# Reading a minibinder's interface with a bacterial PIN-like domain

The target is a bacterial PIN-like domain-containing protein.

Target sequence: MRTNYVLIDFENVQPERLAVLAKDHFKILVFVGANQSKLVFDTVSVIQQLGDKAQYIKIAGSGPNALDFHIAFYIGQLAASDPTGFFHIISKDKGFDPLIQHLKDKKIFAARTEQVVREFR

Starting minibinder sequence: MSFQEEIIEYMFEMADQMPEGEEEARKVAEDLRKDVREGGLSAEEMLEEVKEYMESAKDLLKEKPQLKYMYSIVVLFLEQEIERRKQ

Structure prediction before any mutation:
Amino acid sequence: MRTNYVLIDFENVQPERLAVLAKDHFKILVFVGANQSKLVFDTVSVIQQLGDKAQYIKIAGSGPNALDFHIAFYIGQLAASDPTGFFHIISKDKGFDPLIQHLKDKKIFAARTEQVVREFR
Amino acid sequence: MSFQEEIIEYMFEMADQMPEGEEEARKVAEDLRKDVREGGLSAEEMLEEVKEYMESAKDLLKEKPQLKYMYSIVVLFLEQEIERRKQ
């Protein structure tokens, strides 16, 4: 069975869409910026309900590219330990598309999806 | 913080989390930081320095795939930024 990894910025979490992954075999990485000053209780609640399927990744640094660097790093680390994993970057930012192509060239299964969907592969 | 400083910060952060190659990654990041501080280092100059290092260290990088991966990501992000600045 292929693990589906969902990589998403805390500020982009839509709680109702993320909650549907609780019933599937997913691992969710929620990236939290160094300057995150806003708590959205519905978001924190759904991440807590996901239990050991979800984890927070604290982003070190505060530059505009810090998220991209951390996403790239964690995908590489996870792909080394799980070569058949599939990595979903949840973002409307097409700036991730060169990273997706780079990962595909390295035989790492990856895609950018604008929203969390129930029917990931 | 400049884009080049962000790259350097990324390299230090990743080095701290590598099971192997962390010492080499830190040394390269320190050399780049010195260059930025002493006279500035353009994104193009940084890209060439990283590529020169990767070529000179290619036998080491074959043995340390996480270090090689990190440098490939650094190259990708530098290339993307250079191209973005042309637009």
């Amino acid at each position: 069975m292929r693990t589906n990894y969902v990589l998403i910025d805390f500020e982009n979490v839509q709680p109702e869409r993320l909650a549907v992954l609780a019933k599937d075999h997913f691992k969710i990485l929620v990236f939290v910026g160094a300057n995150q000053s806003k708590l959205v209780f519905d978001t924190v609640s759904v991440i807590q309900q996901l239990g050991d399927k979800a984890q927070y990744i604290k982003i070190a640094g505060s530059g505009p590219n810090a998220l991209d660097f951390h996403i790239a790093f964690y995908i590489g680390q996870l792909a080394a330990s799980d070569p058949t994993g599939f990595f979903h970057i949840i973002s409307k930012d097409k700036g991730f598309d060169p990273l997706i192509q780079h990962l595909k060239d390295k035989k790492i299964f990856a895609a950018r999806t604008e929203q969390v969907v129930r029917e990931f592969r | 913080m400049s884009f080049q400083e962000e790259i350097i910060e990324y390299m230090f952060e990743m080095a701290d989390q590598m099971p192997e190659g962390e010492e080499e990654a830190r040394k390269v990041a320190e050399d780049l930081r010195k260059d930025v501080r002493e006279g500035g280092l353009s994104a193009e100059e940084m890209l060439e320095e990283v590529k020169e290092y990767m070529e000179s260290a290619k036998d080491l990088l074959k043995e340390k795939p996480q270090l090689k991966y990190m440098y490939s990501i650094v190259v990708l992000f530098l290339e993307q930024e250079i191209e973005r600045r042309k637009q």

All structures and outcomes here are computed predictions, and none has been verified by measurement.

## Along helices 1 and 4

Is a binder carrying F3H, Y10M and Q17N likely to gain or lose affinity? It is likely to lose it. In the starting design, these helix 1 residues all meet the target: F3 touches its N65, Y10 its F69, and Q17 its F73, with a hydrogen bond to its Y74. The mutant cannot be placed reliably, and no single mutation can be blamed.

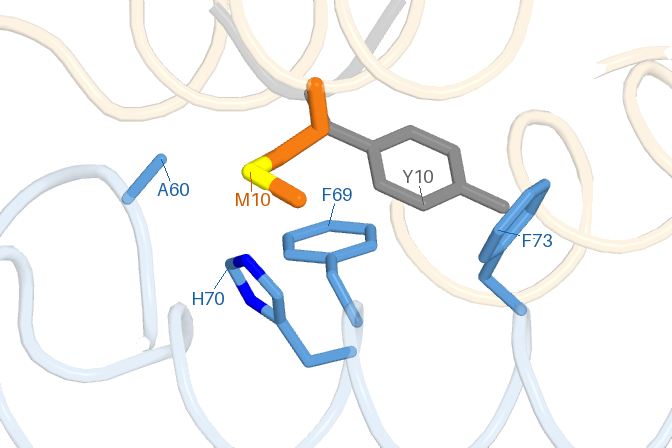
Y10M near target A60, F69, H70 and F73, with the old side chain gray, the new one orange and target residues blue. These views use one predicted model apiece and draw its polar contacts as dashes; the discussion ignores those that don't recur across predictions.

Will the target be bound less tightly after F3S alone? Yes, far less tightly, the prediction says. The binder's phenylalanine rests against target N65, while the serine mutant has no dependable binding pose. Perhaps this position needs more nonpolar bulk than serine offers.

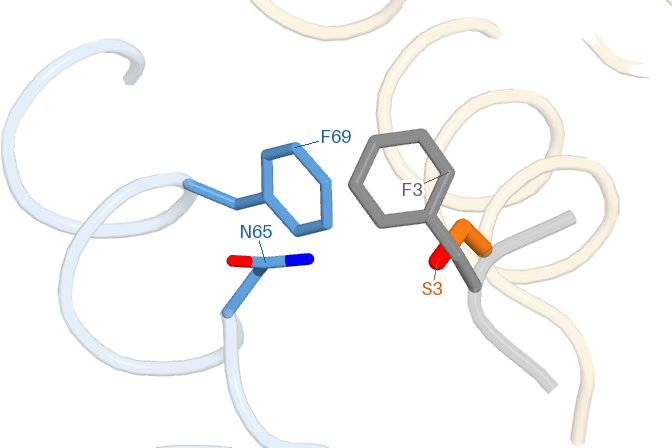
F3S beside target N65 and F69.

Is the L76K mutant a stronger binder than the parent sequence, our best design so far? No, it is predicted to be weaker. On binder helix 4, L76 nestles against target P98, L99 and H102. Lysine leaves the complex uncertain, probably because its charge is costly to bury against this largely nonpolar patch.

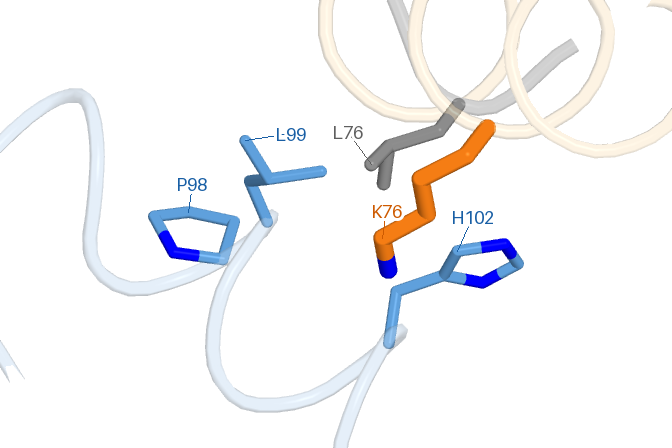
L76K beside target P98, L99 and H102.

Would you expect F3H, Q17L and I73M together to loosen the binder's hold? Yes, the modelled hold loosens greatly. The original residues touch target N65, F73 and A72 respectively, and leucine cannot reproduce the glutamine's hydrogen bond to target Y74. The new contacts are unresolved, and the mutations' effects cannot be separated.

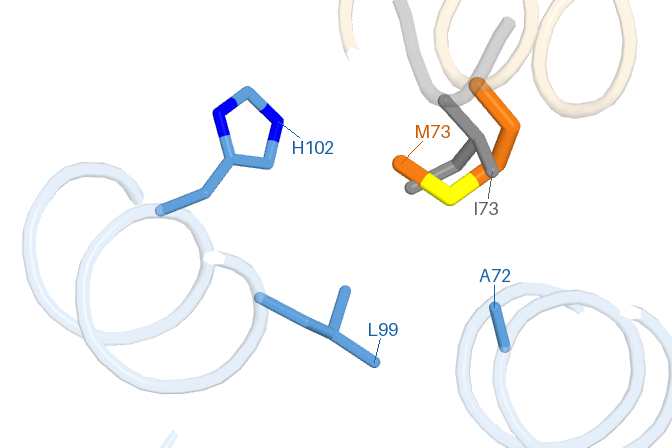
I73M near target A72, L99 and H102.

Is Q80R likely to raise or lower affinity? It is predicted to raise it greatly. Binder Q80, on helix 4, simply lies against target P98. Arginine forms a salt bridge with target D68 and hydrogen bonds to target N65 and the backbone of G95. Its long reach and positively charged, donor-rich tip seem to suit this site, outweighing a lost contact between binder F3 and target N65. Q80R joins the parent sequence.

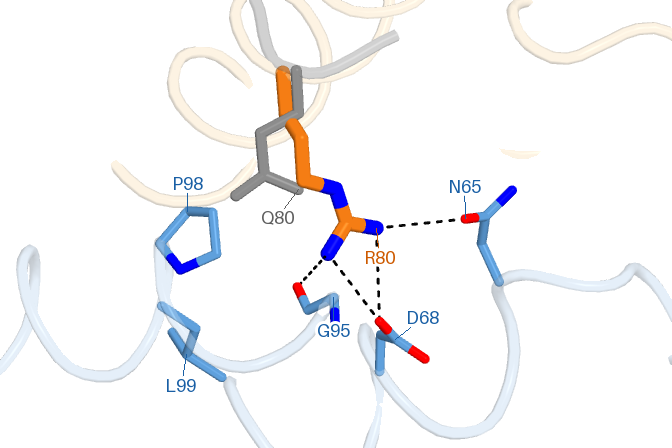
Q80R among target N65, D68, G95, P98 and L99.

Will the binder hold less tightly after Y69Q? Yes, much less tightly in the prediction. Binder Y69 lies against target A72, G76, L103 and K106 and hydrogen bonds to the backbone of that alanine. No convincing complex emerges with glutamine, which can form hydrogen bonds but presumably cannot replace the ring's broad surface.

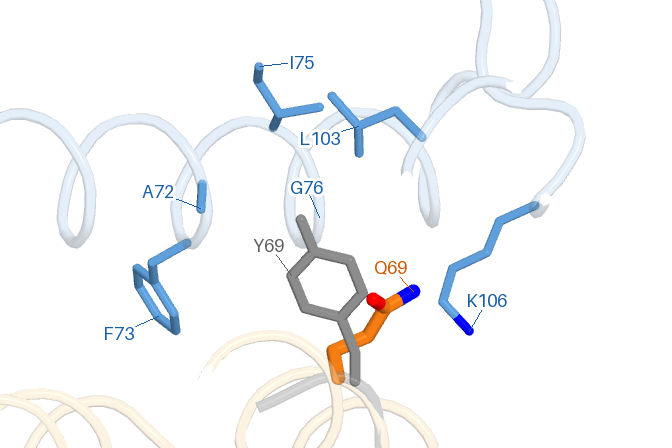
Y69Q laid onto the parent's pose, with target A72, F73, I75, G76, L103 and K106.

Do Q17E, K68A and R80E make a stronger binder than the parent sequence? No, a far weaker one is predicted, with no trustworthy pose. Binder Q17 normally meets target F73 and Y74, while binder K68 has no stable partner. R80E would replace attraction to target D68 with repulsion, a plausible cause that this combination does not isolate.

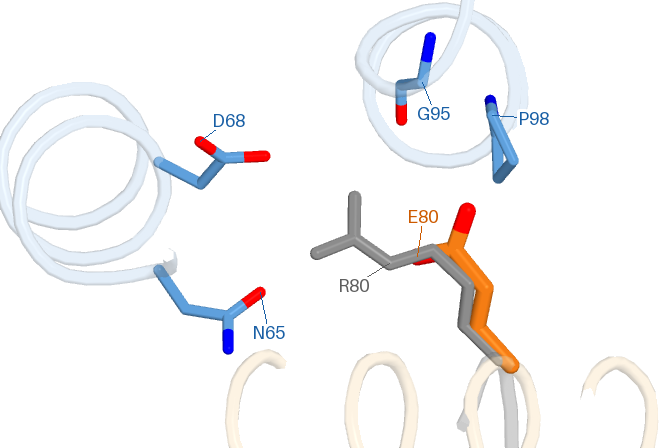
R80E laid onto the parent's pose, with target N65, D68, G95 and P98.

## Around the target's F69 and F73

Would you expect Y10M by itself to loosen the hold? No, the computed hold tightens. Both side chains press against target F69, and binder F3 regains its contact with target N65. Flexible methionine may fit the ring more comfortably. Y10M enters the parent sequence, showing why a mutation from an unsuccessful combination can deserve a separate test.

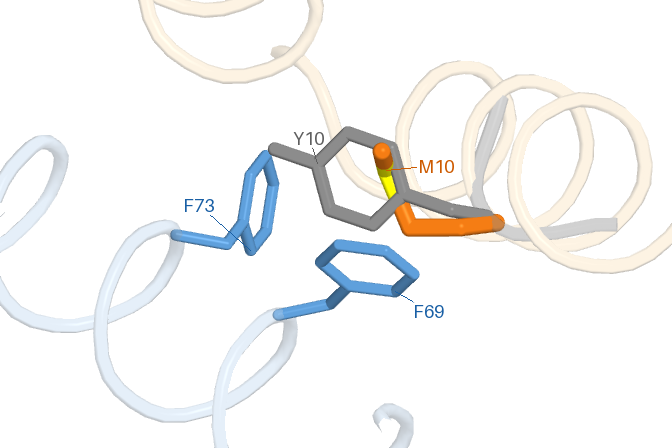
Y10M beside target F69 and F73.

Does the M14Q mutant stand to gain or lose affinity? It probably loses it. Binder M14 touches both target F69 and F73, whereas glutamine keeps only F73 and adds a hydrogen bond to target Q77. Other helix 1 contacts shift, with binder Q17 leaving target F73. Here the new bond apparently fails to compensate for the altered packing.

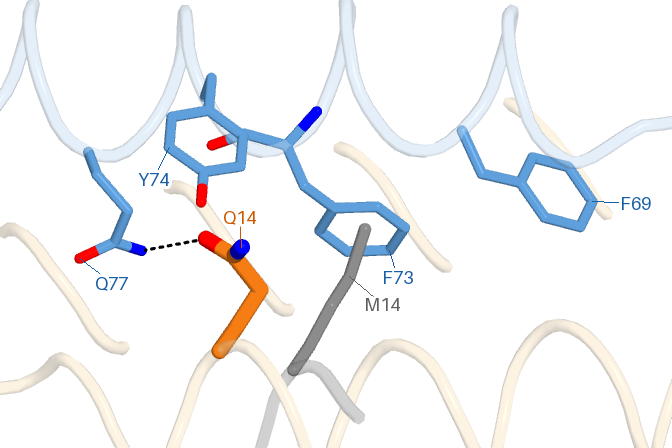
M14Q with target F69, F73, Y74 and Q77.

## The helix 4 face and beyond

Will S72D leave the target less tightly bound? No, predicted binding is about equally tight. Serine's hydrogen bond to target H102 gives way to simple contact, and aspartate forms a salt bridge with target K106. However, binder K68 now sits near that same positive charge, so gains and costs may cancel. The parent sequence keeps serine.

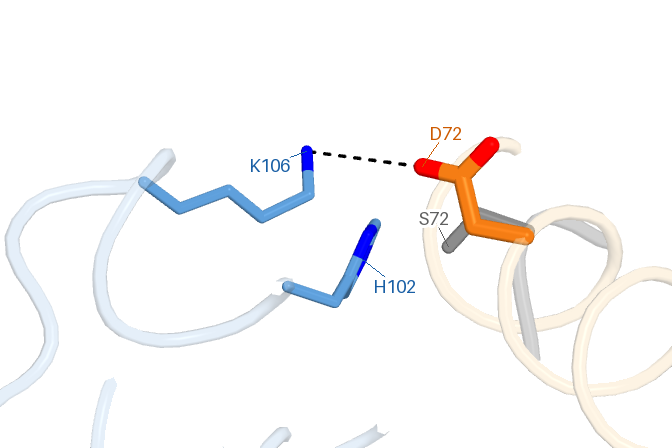
S72D beside target H102 and K106.

Is the E48K mutant stronger than the parent sequence? No, its computed binding is roughly equivalent, and it is not kept. Neither side chain at this helix 3 position makes lasting contact with the target, which probably explains why reversing the charge matters so little.

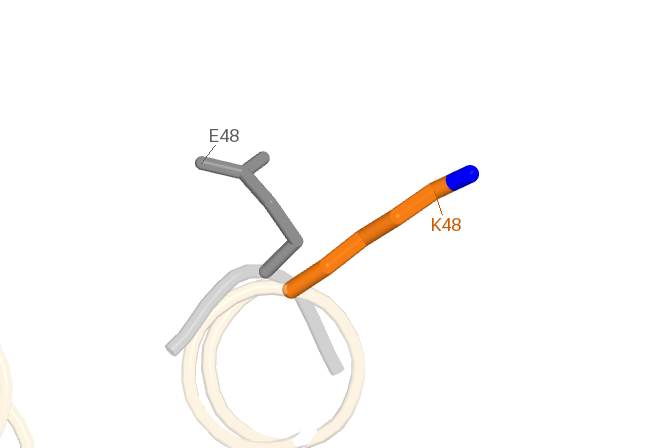
E48K, with no target residue near enough to draw.

Should we expect R80N to loosen the hold? Yes, it is predicted to loosen sharply. Asparagine only grazes target P98, giving up arginine's bonds to target N65, D68 and G95, and binder L76 also loses contact with that proline. Like glutamine, it seems to lack the necessary reach and charge.

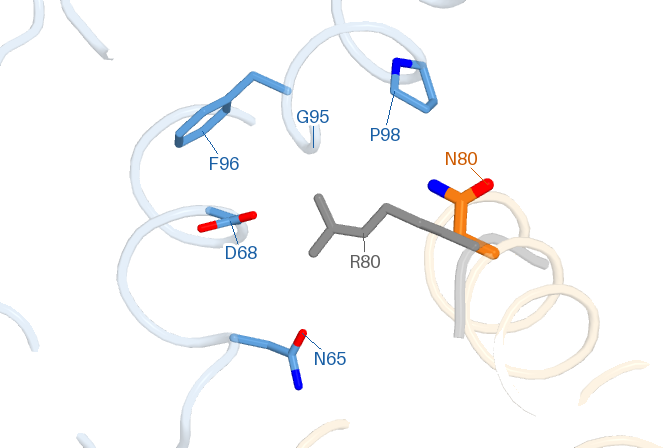
R80N among target N65, D68, G95, F96 and P98.

## Helix 1 and the target's neighboring loop

Are E6D, E13P and M18Q together likely to add affinity or cost it? They are likely to cost it. Binder E6 touches target G63 and P64 and hydrogen bonds to N65, while the shorter aspartate merely brushes the first two. Proline drops binder E13's bonds to target A60 and H70 and may distort the helix. Binder loop residue 18 skims target F73 either way. Contacts gained elsewhere apparently fall short, though each mutation's share is unknown.

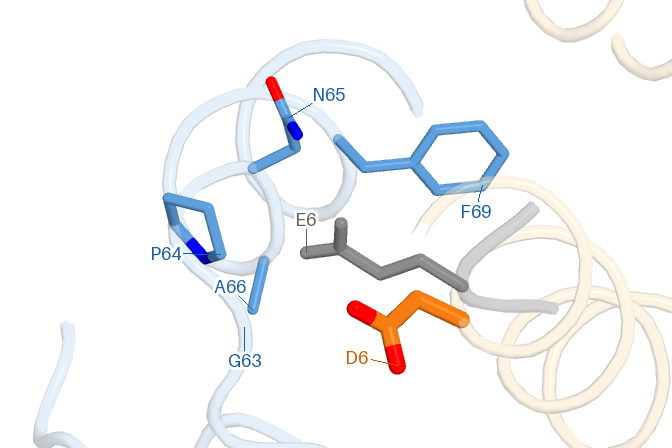
E6D near target G63, P64, N65, A66 and F69.

Will the target be held less tightly after F3L? No, about as tightly, according to the model. Leucine makes only glancing contact with target N65, where phenylalanine rests more fully. Set beside F3S, this suggests that nonpolar bulk matters more than the ring, although the contacts do not explain why. The parent sequence retains F3.

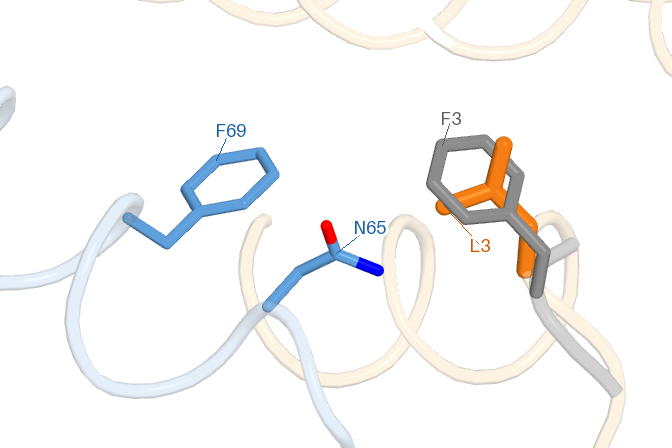
F3L beside target N65 and F69.

Does I7K give a stronger binder than the parent sequence? No, it is expected to be much weaker. Binder I7 leans on target F69, and the lysine mutant finds no reliable placement. A charged group is probably a poor substitute for hydrocarbon in this spot.

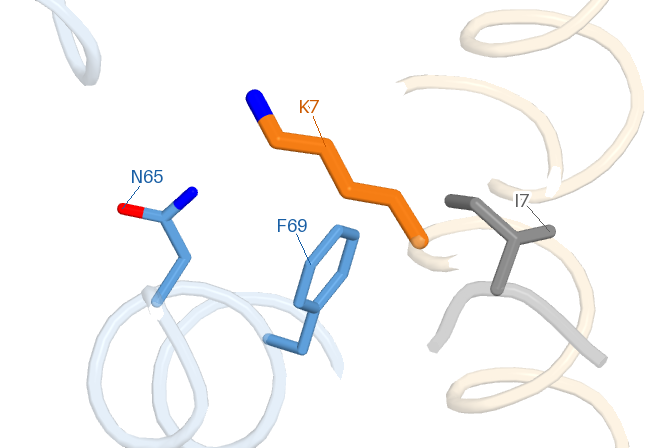
I7K beside target N65 and F69.

## Across the two-helix face

Would you expect F3Y, M10Y and R80Q to loosen the grip? Yes, the predicted grip slackens greatly. The tyrosines maintain contact with target N65 and F69 respectively, but glutamine trades arginine's polar network for contact with target P98, and binder M14 leaves target F69. Undoing both earlier gains could account for the result, so F3Y cannot be judged separately.

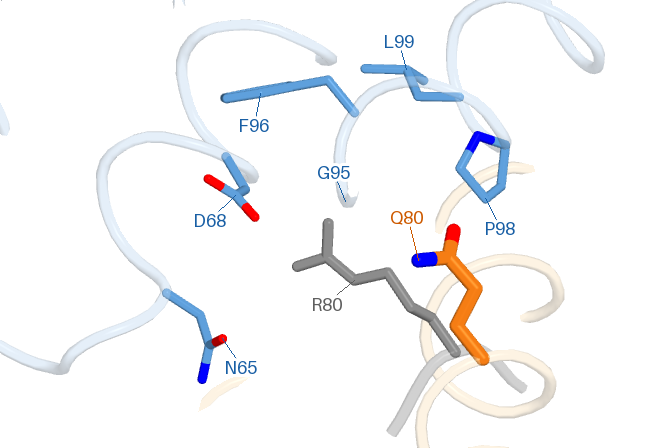
R80Q among target N65, D68, G95, F96, P98 and L99.

Is Y69L likely to gain or lose affinity? It is likely to lose a great deal. Leucine touches target F73, G76 and Q77, forfeiting tyrosine's hydrogen bond to the target A72 backbone and its contacts with target L103 and K106. Binder S72 also loses its bond to target H102. Taken with Y69Q, this suggests that the site favors a ring and a hydrogen bond donor together.

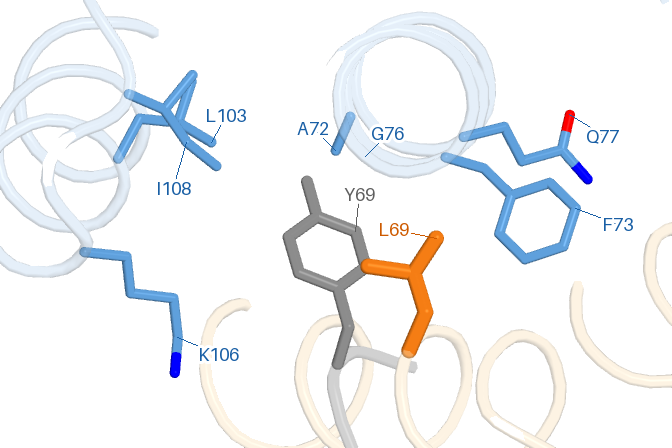
Y69L with target A72, F73, G76, Q77, L103, K106 and I108.

Will the target be bound less tightly after M14Q, D31N and S72D together? No, it is predicted to be bound more tightly, and all three are kept. Binder Q14 retains methionine's contact with target F73 but not F69. Binder D72 again trades serine's hydrogen bond for contact with target H102 and a salt bridge to K106. Binder M10 and Y69 now reach target F73, while binder Q17 lets go of target F73 and Y74.

On the same parent sequence, M14Q alone is unfavorable and S72D alone is neutral. D31N, on helix 2, is never tested alone, and neither residue there steadily touches the target. The contacts do not readily explain the gain, so credit belongs to the combination.

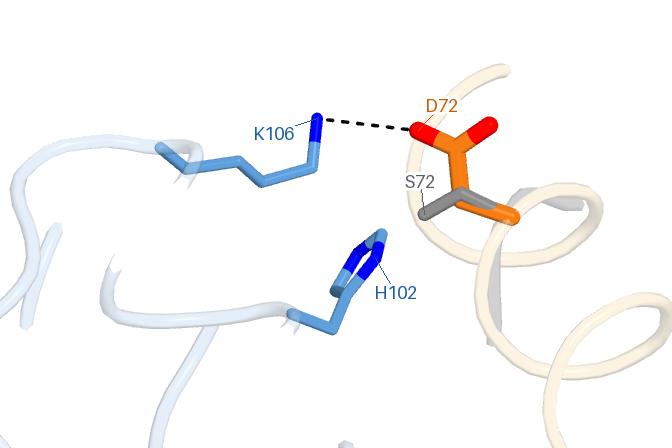
S72D with target H102 and K106.

## What this target wants from a binder

The best design carries Y10M, M14Q, D31N, S72D and Q80R. It has a confidently modelled interface and is predicted to bind far better than the starting design.

Final sequence: MSFQEEIIEMMFEQADQMPEGEEEARKVAENLRKDVREGGLSAEEMLEEVKEYMESAKDLLKEKPQLKYMYDIVVLFLEREIERRKQ

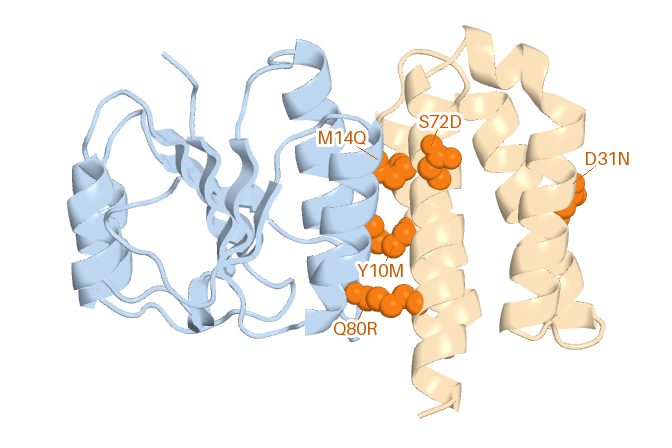
The whole final complex, with the target pale blue, the binder pale orange and side chains that differ from the start as orange spheres.

On binder helix 4, the predictions favor arginine at 80, reaching target D68, N65 and the G95 backbone, and tyrosine at 69, combining broad contact with a hydrogen bond to the target A72 backbone. Between them, binder I73, L76 and F77 supply a nonpolar surface.

On binder helix 1, they favor a bulky nonpolar residue at 3, with isoleucine at 7 and methionine at 10 against target F69. Glutamates at 6 and 13 provide hydrogen bonds to target N65 and H70, though their individual importance is untested. Binder Q14, N31 and D72 are supported only as a set.

The predictions argue against lysine at binder positions 7 or 76, serine at 3, glutamine or leucine at 69, and shorter neutral or acidic side chains at 80. They also caution that a new hydrogen bond or salt bridge need not improve a design, since the surrounding contacts can change with it.